Researcher: The target is a DnaA N-terminal domain-containing protein from Actinomycetota, possibly just one domain of it: MELIEIKQRWNDVLDDLESTNRIVWIAFFDARLASCVDNVLLLDFSDATKFPDGHDLKSNLDQKHLDAVEASILKVFGIPLTVRIK

The starting design is a 94-residue minibinder: SAEEFLEPRNAYELLDLLERVFGGLRSPEEGIEFARELDKVVDRMELMRLLAVKYVLALVIIKFASLDPEAPEVVFGVVKKVLILARERAREQQ

Backbone model:
Amino acid sequence: MELIEIKQRWNDVLDDLESTNRIVWIAFFDARLASCVDNVLLLDFSDATKFPDGHDLKSNLDQKHLDAVEASILKVFGIPLTVRIK
Amino acid sequence: SAEEFLEPRNAYELLDLLERVFGGLRSPEEGIEFARELDKVVDRMELMRLLAVKYVLALVIIKFASLDPEAPEVVFGVVKKVLILARERAREQQ
């Protein structure tokens, strides 16, 4: 699936997250979509936090949070993607 | 008072203040009051300060969600406002 197609509907994914898992929504709201290769969607948090390392929410994320994002992606696009953090 | 959150000279000093207040929070009720005080002044903050507020309020939600699942609702409302403001400030810088 092409990155531009994902970007066009990313707000639909965020809207689903807001309704189903608010903590995950807060953590991923600021993420940039860096690439999508071989159905691996790479998220980049560098633009969301301009402070020194250790002052961002990604250090508090675990696989359950990534699973929630992947579930919302499947709901919106009908295609499973693997989410990774850059 | 809410005005104390405008006293720091820059976003890094604000972050230090916010982290000190966060470290002293002992209950969901204190977390709610922290968010409500910030809500009074975030409209006057520039982008980097808003990002500091977003970061610390998200920590408040994470800390207290397992203790009282309803308490994060107030804090979440403030975080959502802060994120919307941050997007507006970021567009203004382009």

Where do they meet?

Modeller: Every structure here is computed, so each binding effect is a prediction, not a measurement. Binder helices 4 and 5 cover a hydrophobic patch of target I23, W25, I26 and F29, bordered by the target's charged E18, R22 and D30. Binder helices 2 and 4 meet a target loop carrying F51, H55 and L57.

Researcher: What does A52->G + I62->E + A65->S + E73->Y do to the binder?

Modeller: It is predicted to weaken binding, so the starting design stays. Binder A52 originally touches target F51, and binder E73 pairs with target R22. The mutant cannot be placed reliably, leaving the cause open.

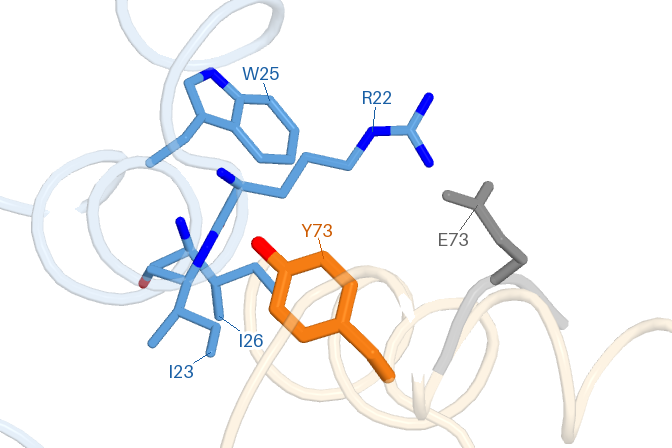
E73->Y overlaid on the earlier pose, with the old side chain gray, the new one orange, and target R22, I23, W25 and I26 blue. Dashes in these pictures mark polar contacts in a single prediction; only those that persist from model to model count as bonds in the text.

Researcher: And L83->Y, in helix 5?

Modeller: The predicted effect is neutral, and leucine stays. Tyrosine keeps the contacts with target W25 and F29 and hydrogen-bonds to target D15, while neighboring contacts are both gained and lost.

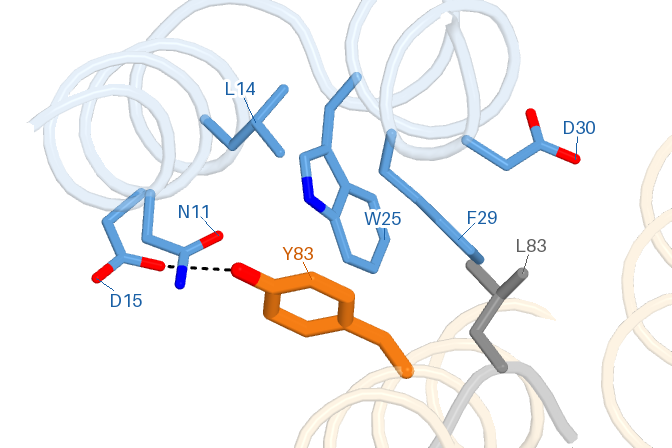
L83->Y with target D15, W25 and F29.

Researcher: What about I61->Y, in helix 4?

Modeller: It is predicted to strengthen binding greatly, giving the best design so far. Isoleucine touches only target I23, whereas tyrosine also reaches target R22. The larger ring probably covers more of the patch's edge.

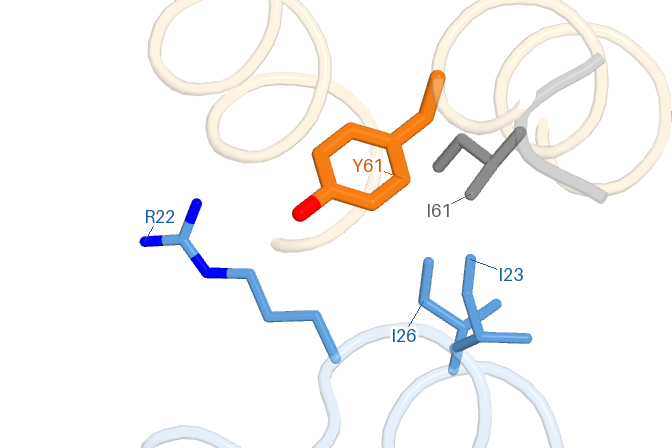
I61->Y with target R22, I23 and I26.

Researcher: On that background, L83->F?

Modeller: The predicted effect is positive, and it carries forward. Phenylalanine retains leucine's contacts with target W25, I26 and F29 and adds target L57, plausibly filling the hydrophobic space between helix and loop.

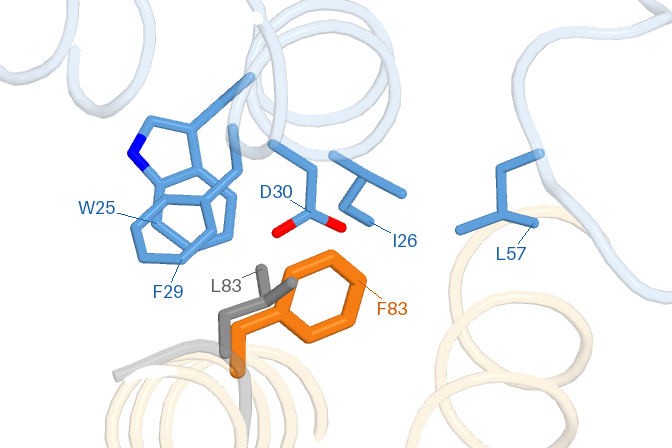
L83->F with target W25, I26, F29 and L57.

Researcher: How does K54->N + Y55->L + A58->T + K80->G compare?

Modeller: It is computed to be very unfavorable and is dropped. It removes the lysines that pair with target D30 and E18 and alters two residues facing target L57. No dependable arrangement emerges, and no single substitution can be blamed.

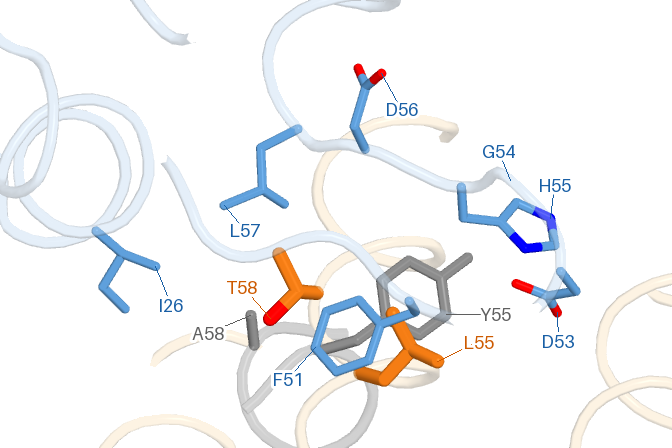
Y55->L + A58->T with target H55, D56 and L57.

Researcher: What happens with Y61->R?

Modeller: It is predicted to impair binding severely, so tyrosine stays. The ring lies against target R22, I23 and I26. Arginine may suit that hydrophobic, positively charged spot poorly, though this mutant's placement is uncertain.

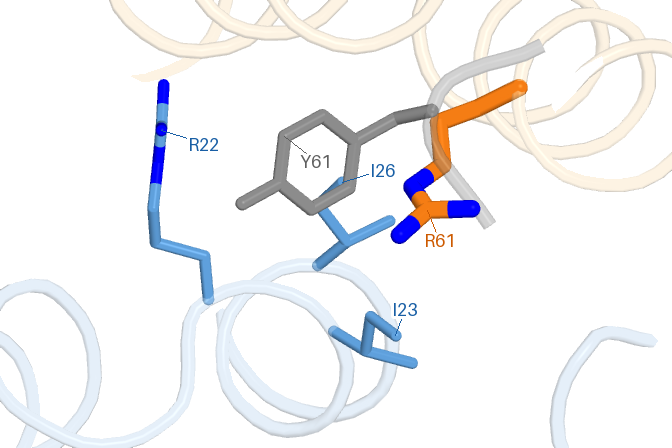
Y61->R with target R22, I23 and I26.

Researcher: And A65->Q, a turn along helix 4?

Modeller: Predicted binding is essentially unchanged, and alanine stays. It has no consistent target partner, and glutamine only grazes target I23, suggesting a peripheral position.

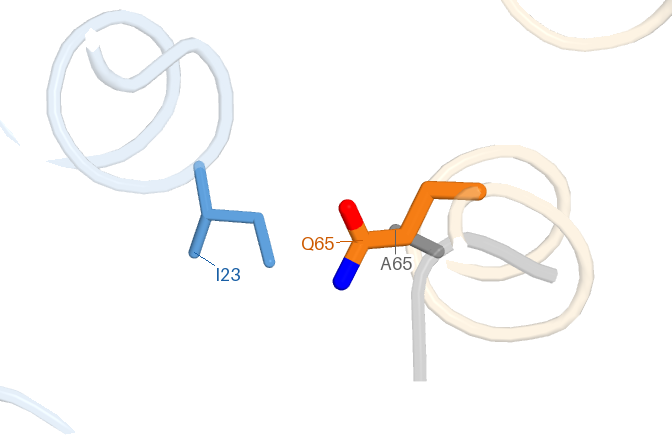
A65->Q with target I23.

Researcher: What of L15->I + P72->D + F76->W + A90->L?

Modeller: This mutant is predicted to improve binding and becomes the best design so far. Binder I15 keeps the contacts with target F51 and H55. Binder D72 takes over from binder E73 as the salt-bridge partner of target R22. Binder W76 covers the same residues as phenylalanine, but its ring can donate a hydrogen bond, and it forms one to target E18. Position 90 trades target T49 for target D47 and K50. The gain belongs to the set as a whole.

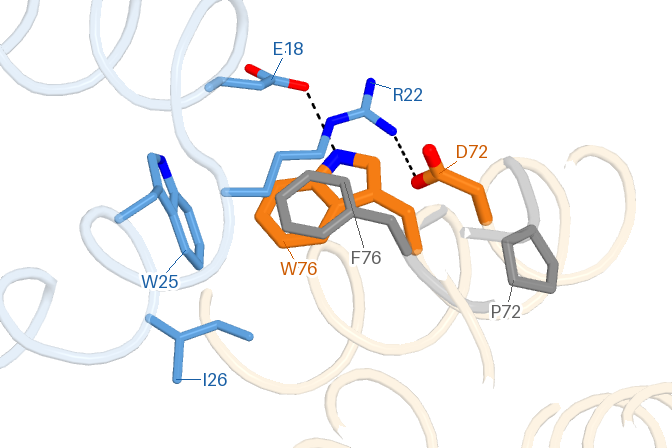
F76->W + P72->D with target E18, R22, W25 and I26.

Researcher: Then I15->H, in helix 2?

Modeller: The computed effect is neutral, so isoleucine remains. Histidine still meets target F51 and H55 and hydrogen-bonds to the latter, but binder E19 loses its own bond there. The two changes may cancel.

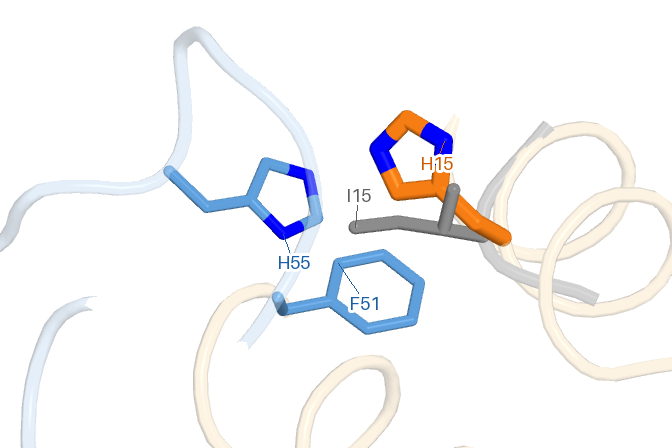
I15->H with target F51 and H55.

Researcher: How about I62->V + W76->H + I84->V + L90->I?

Modeller: The predicted effect is strongly negative, and none is kept. Binder H76 preserves the hydrogen bond to target E18 but no longer reaches target I26. Binder V62 loses target I23, binder V84 loses target F29, and binder I90 loses target D47 and K50. Apparently that bond cannot make up for thinner packing.

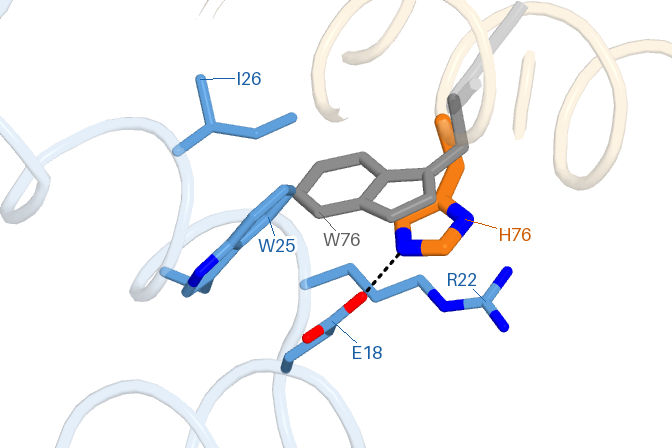
W76->H with target E18, R22, W25 and I26.

Researcher: And Y55->E, in helix 4?

Modeller: Predicted binding hardly moves, and tyrosine stays. Glutamate gives up target D56 but still rests against target H55 and L57, so the ring seems dispensable.

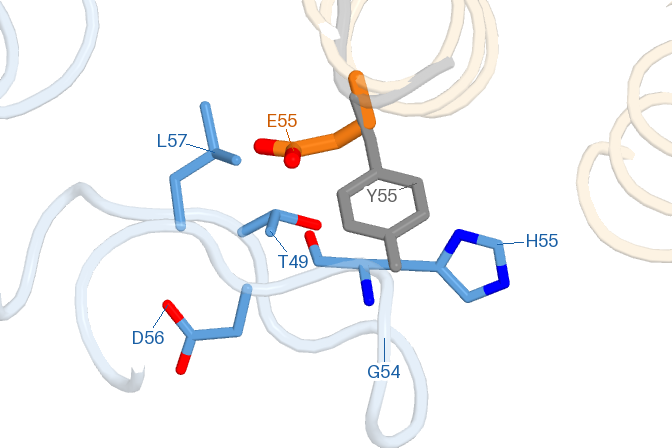
Y55->E with target H55, D56 and L57.

Researcher: What does I15->L + E19->R + W76->V + F83->L do?

Modeller: It is predicted to weaken binding sharply and is set aside. It removes two rings from target W25 and I26, plus the glutamate bonded to target H55. Lost hydrophobic coverage is a plausible cause, but the complex is too uncertain to show new contacts.

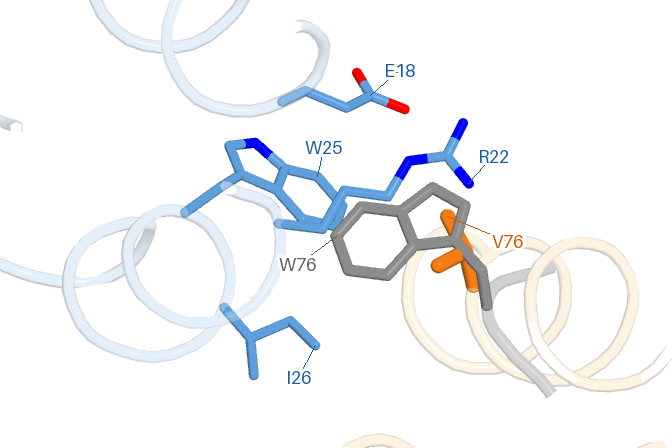
W76->V with target E18, R22, W25 and I26.

Researcher: And A11->D + Y12->N + F83->Y + R87->K?

Modeller: Together they are computed to be neutral and are not adopted. Binder positions 11 and 12 let go of target F51. Binder Y83 loses target L57 but stays on the patch, and binder K87 still meets target F29. The contacts do not explain why these losses cost so little.

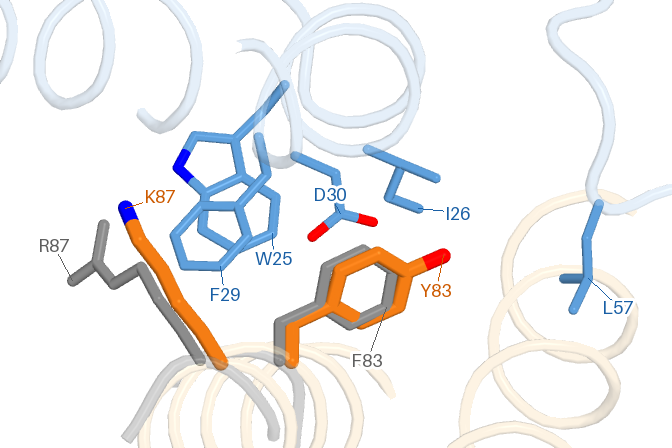
F83->Y + R87->K with target W25, I26, F29 and L57.

Researcher: What about Y12->G alone?

Modeller: No real change in binding is predicted, and tyrosine is retained. Glycine gives up the contacts with target F51 and P52, which suggests they contribute little.

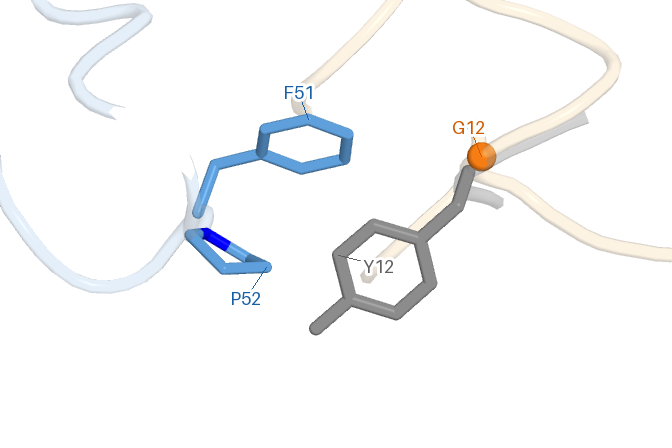
Y12->G with target F51 and P52.

Researcher: How does Y12->E + K54->Q + D72->Q + R87->E fare?

Modeller: It is predicted to impair binding and is dropped. The glutamines lose the salt bridges to target D30 and R22. Binder E73 picks up target R22 again, and binder E87 pairs with target R32, yet some packing on target I26 and L57 disappears. Either kind of loss could matter.

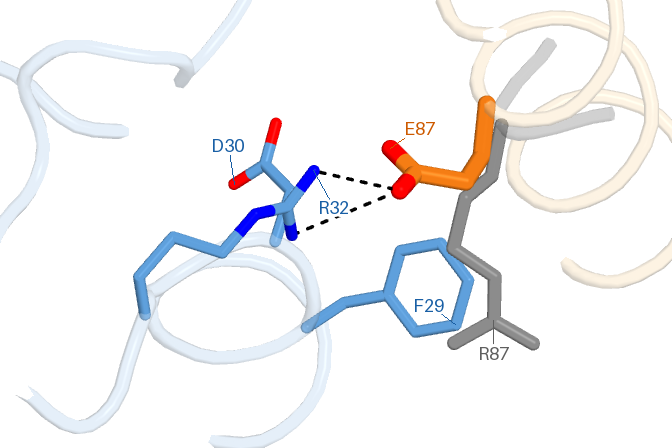
R87->E with target F29, D30 and R32.

Researcher: And K54->H by itself?

Modeller: That substitution is computed to be highly unfavorable, so lysine stays. Histidine is shorter and mostly uncharged, and probably cannot replace the salt bridge to target D30. The mutant has no trustworthy placement to confirm this.

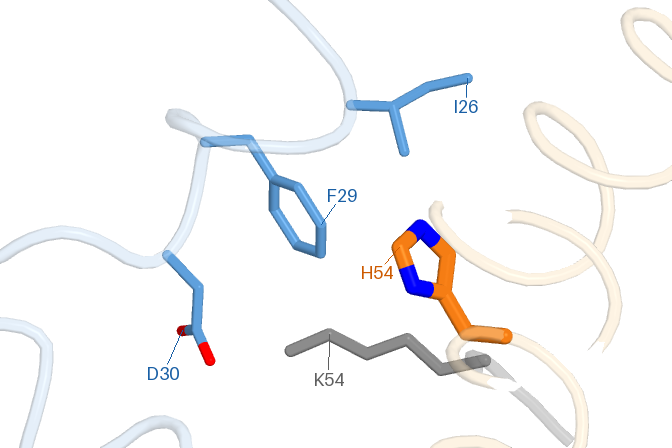
K54->H with target I26, F29 and D30.

Researcher: What about Y12->V?

Modeller: The predicted effect is neutral, and the best design so far stands. Valine loses touch with target F51 and P52, as glycine does, again suggesting a tolerant position.

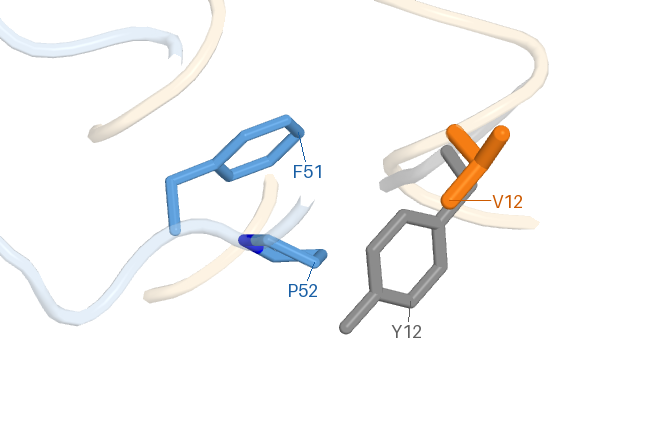
Y12->V with target F51 and P52.

Researcher: Which design ranks highest overall?

Modeller: The one carrying L15->I + I61->Y + P72->D + F76->W + L83->F + A90->L. It is predicted to bind far better than the start, with a confidently modeled interface: SAEEFLEPRNAYELIDLLERVFGGLRSPEEGIEFARELDKVVDRMELMRLLAVKYVLALVYIKFASLDPEADEVVWGVVKKVFILARERLREQQ

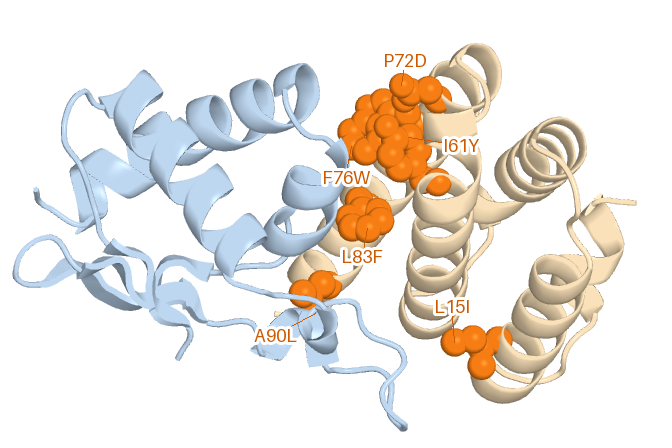
The whole final complex, with the target pale blue, the binder pale orange, and side chains that differ from the start as orange spheres.

Researcher: What does this target want from a binder?

Modeller: The predictions favor large aromatic side chains from helices 4 and 5 over the hydrophobic patch. Single substitutions support binder Y61, against target R22, I23 and I26, and binder F83, spanning target W25, F29 and L57. Tyrosine at 83 brings no gain. Binder W76, D72 and L90 are favored too, but only as part of a group that includes binder I15.

At the rim, the predictions favor complementary charges, most clearly binder K54 opposite target D30. The pairings of binder D72 with target R22 and binder K80 with target E18 are never isolated. Binder positions 12, 15, 55 and 65 tolerate the single substitutions tried, and a new hydrogen bond does not by itself ensure a gain. The predictions argue against arginine at 61, replacing the lysine at 54, and shrinking several side chains over the patch at once.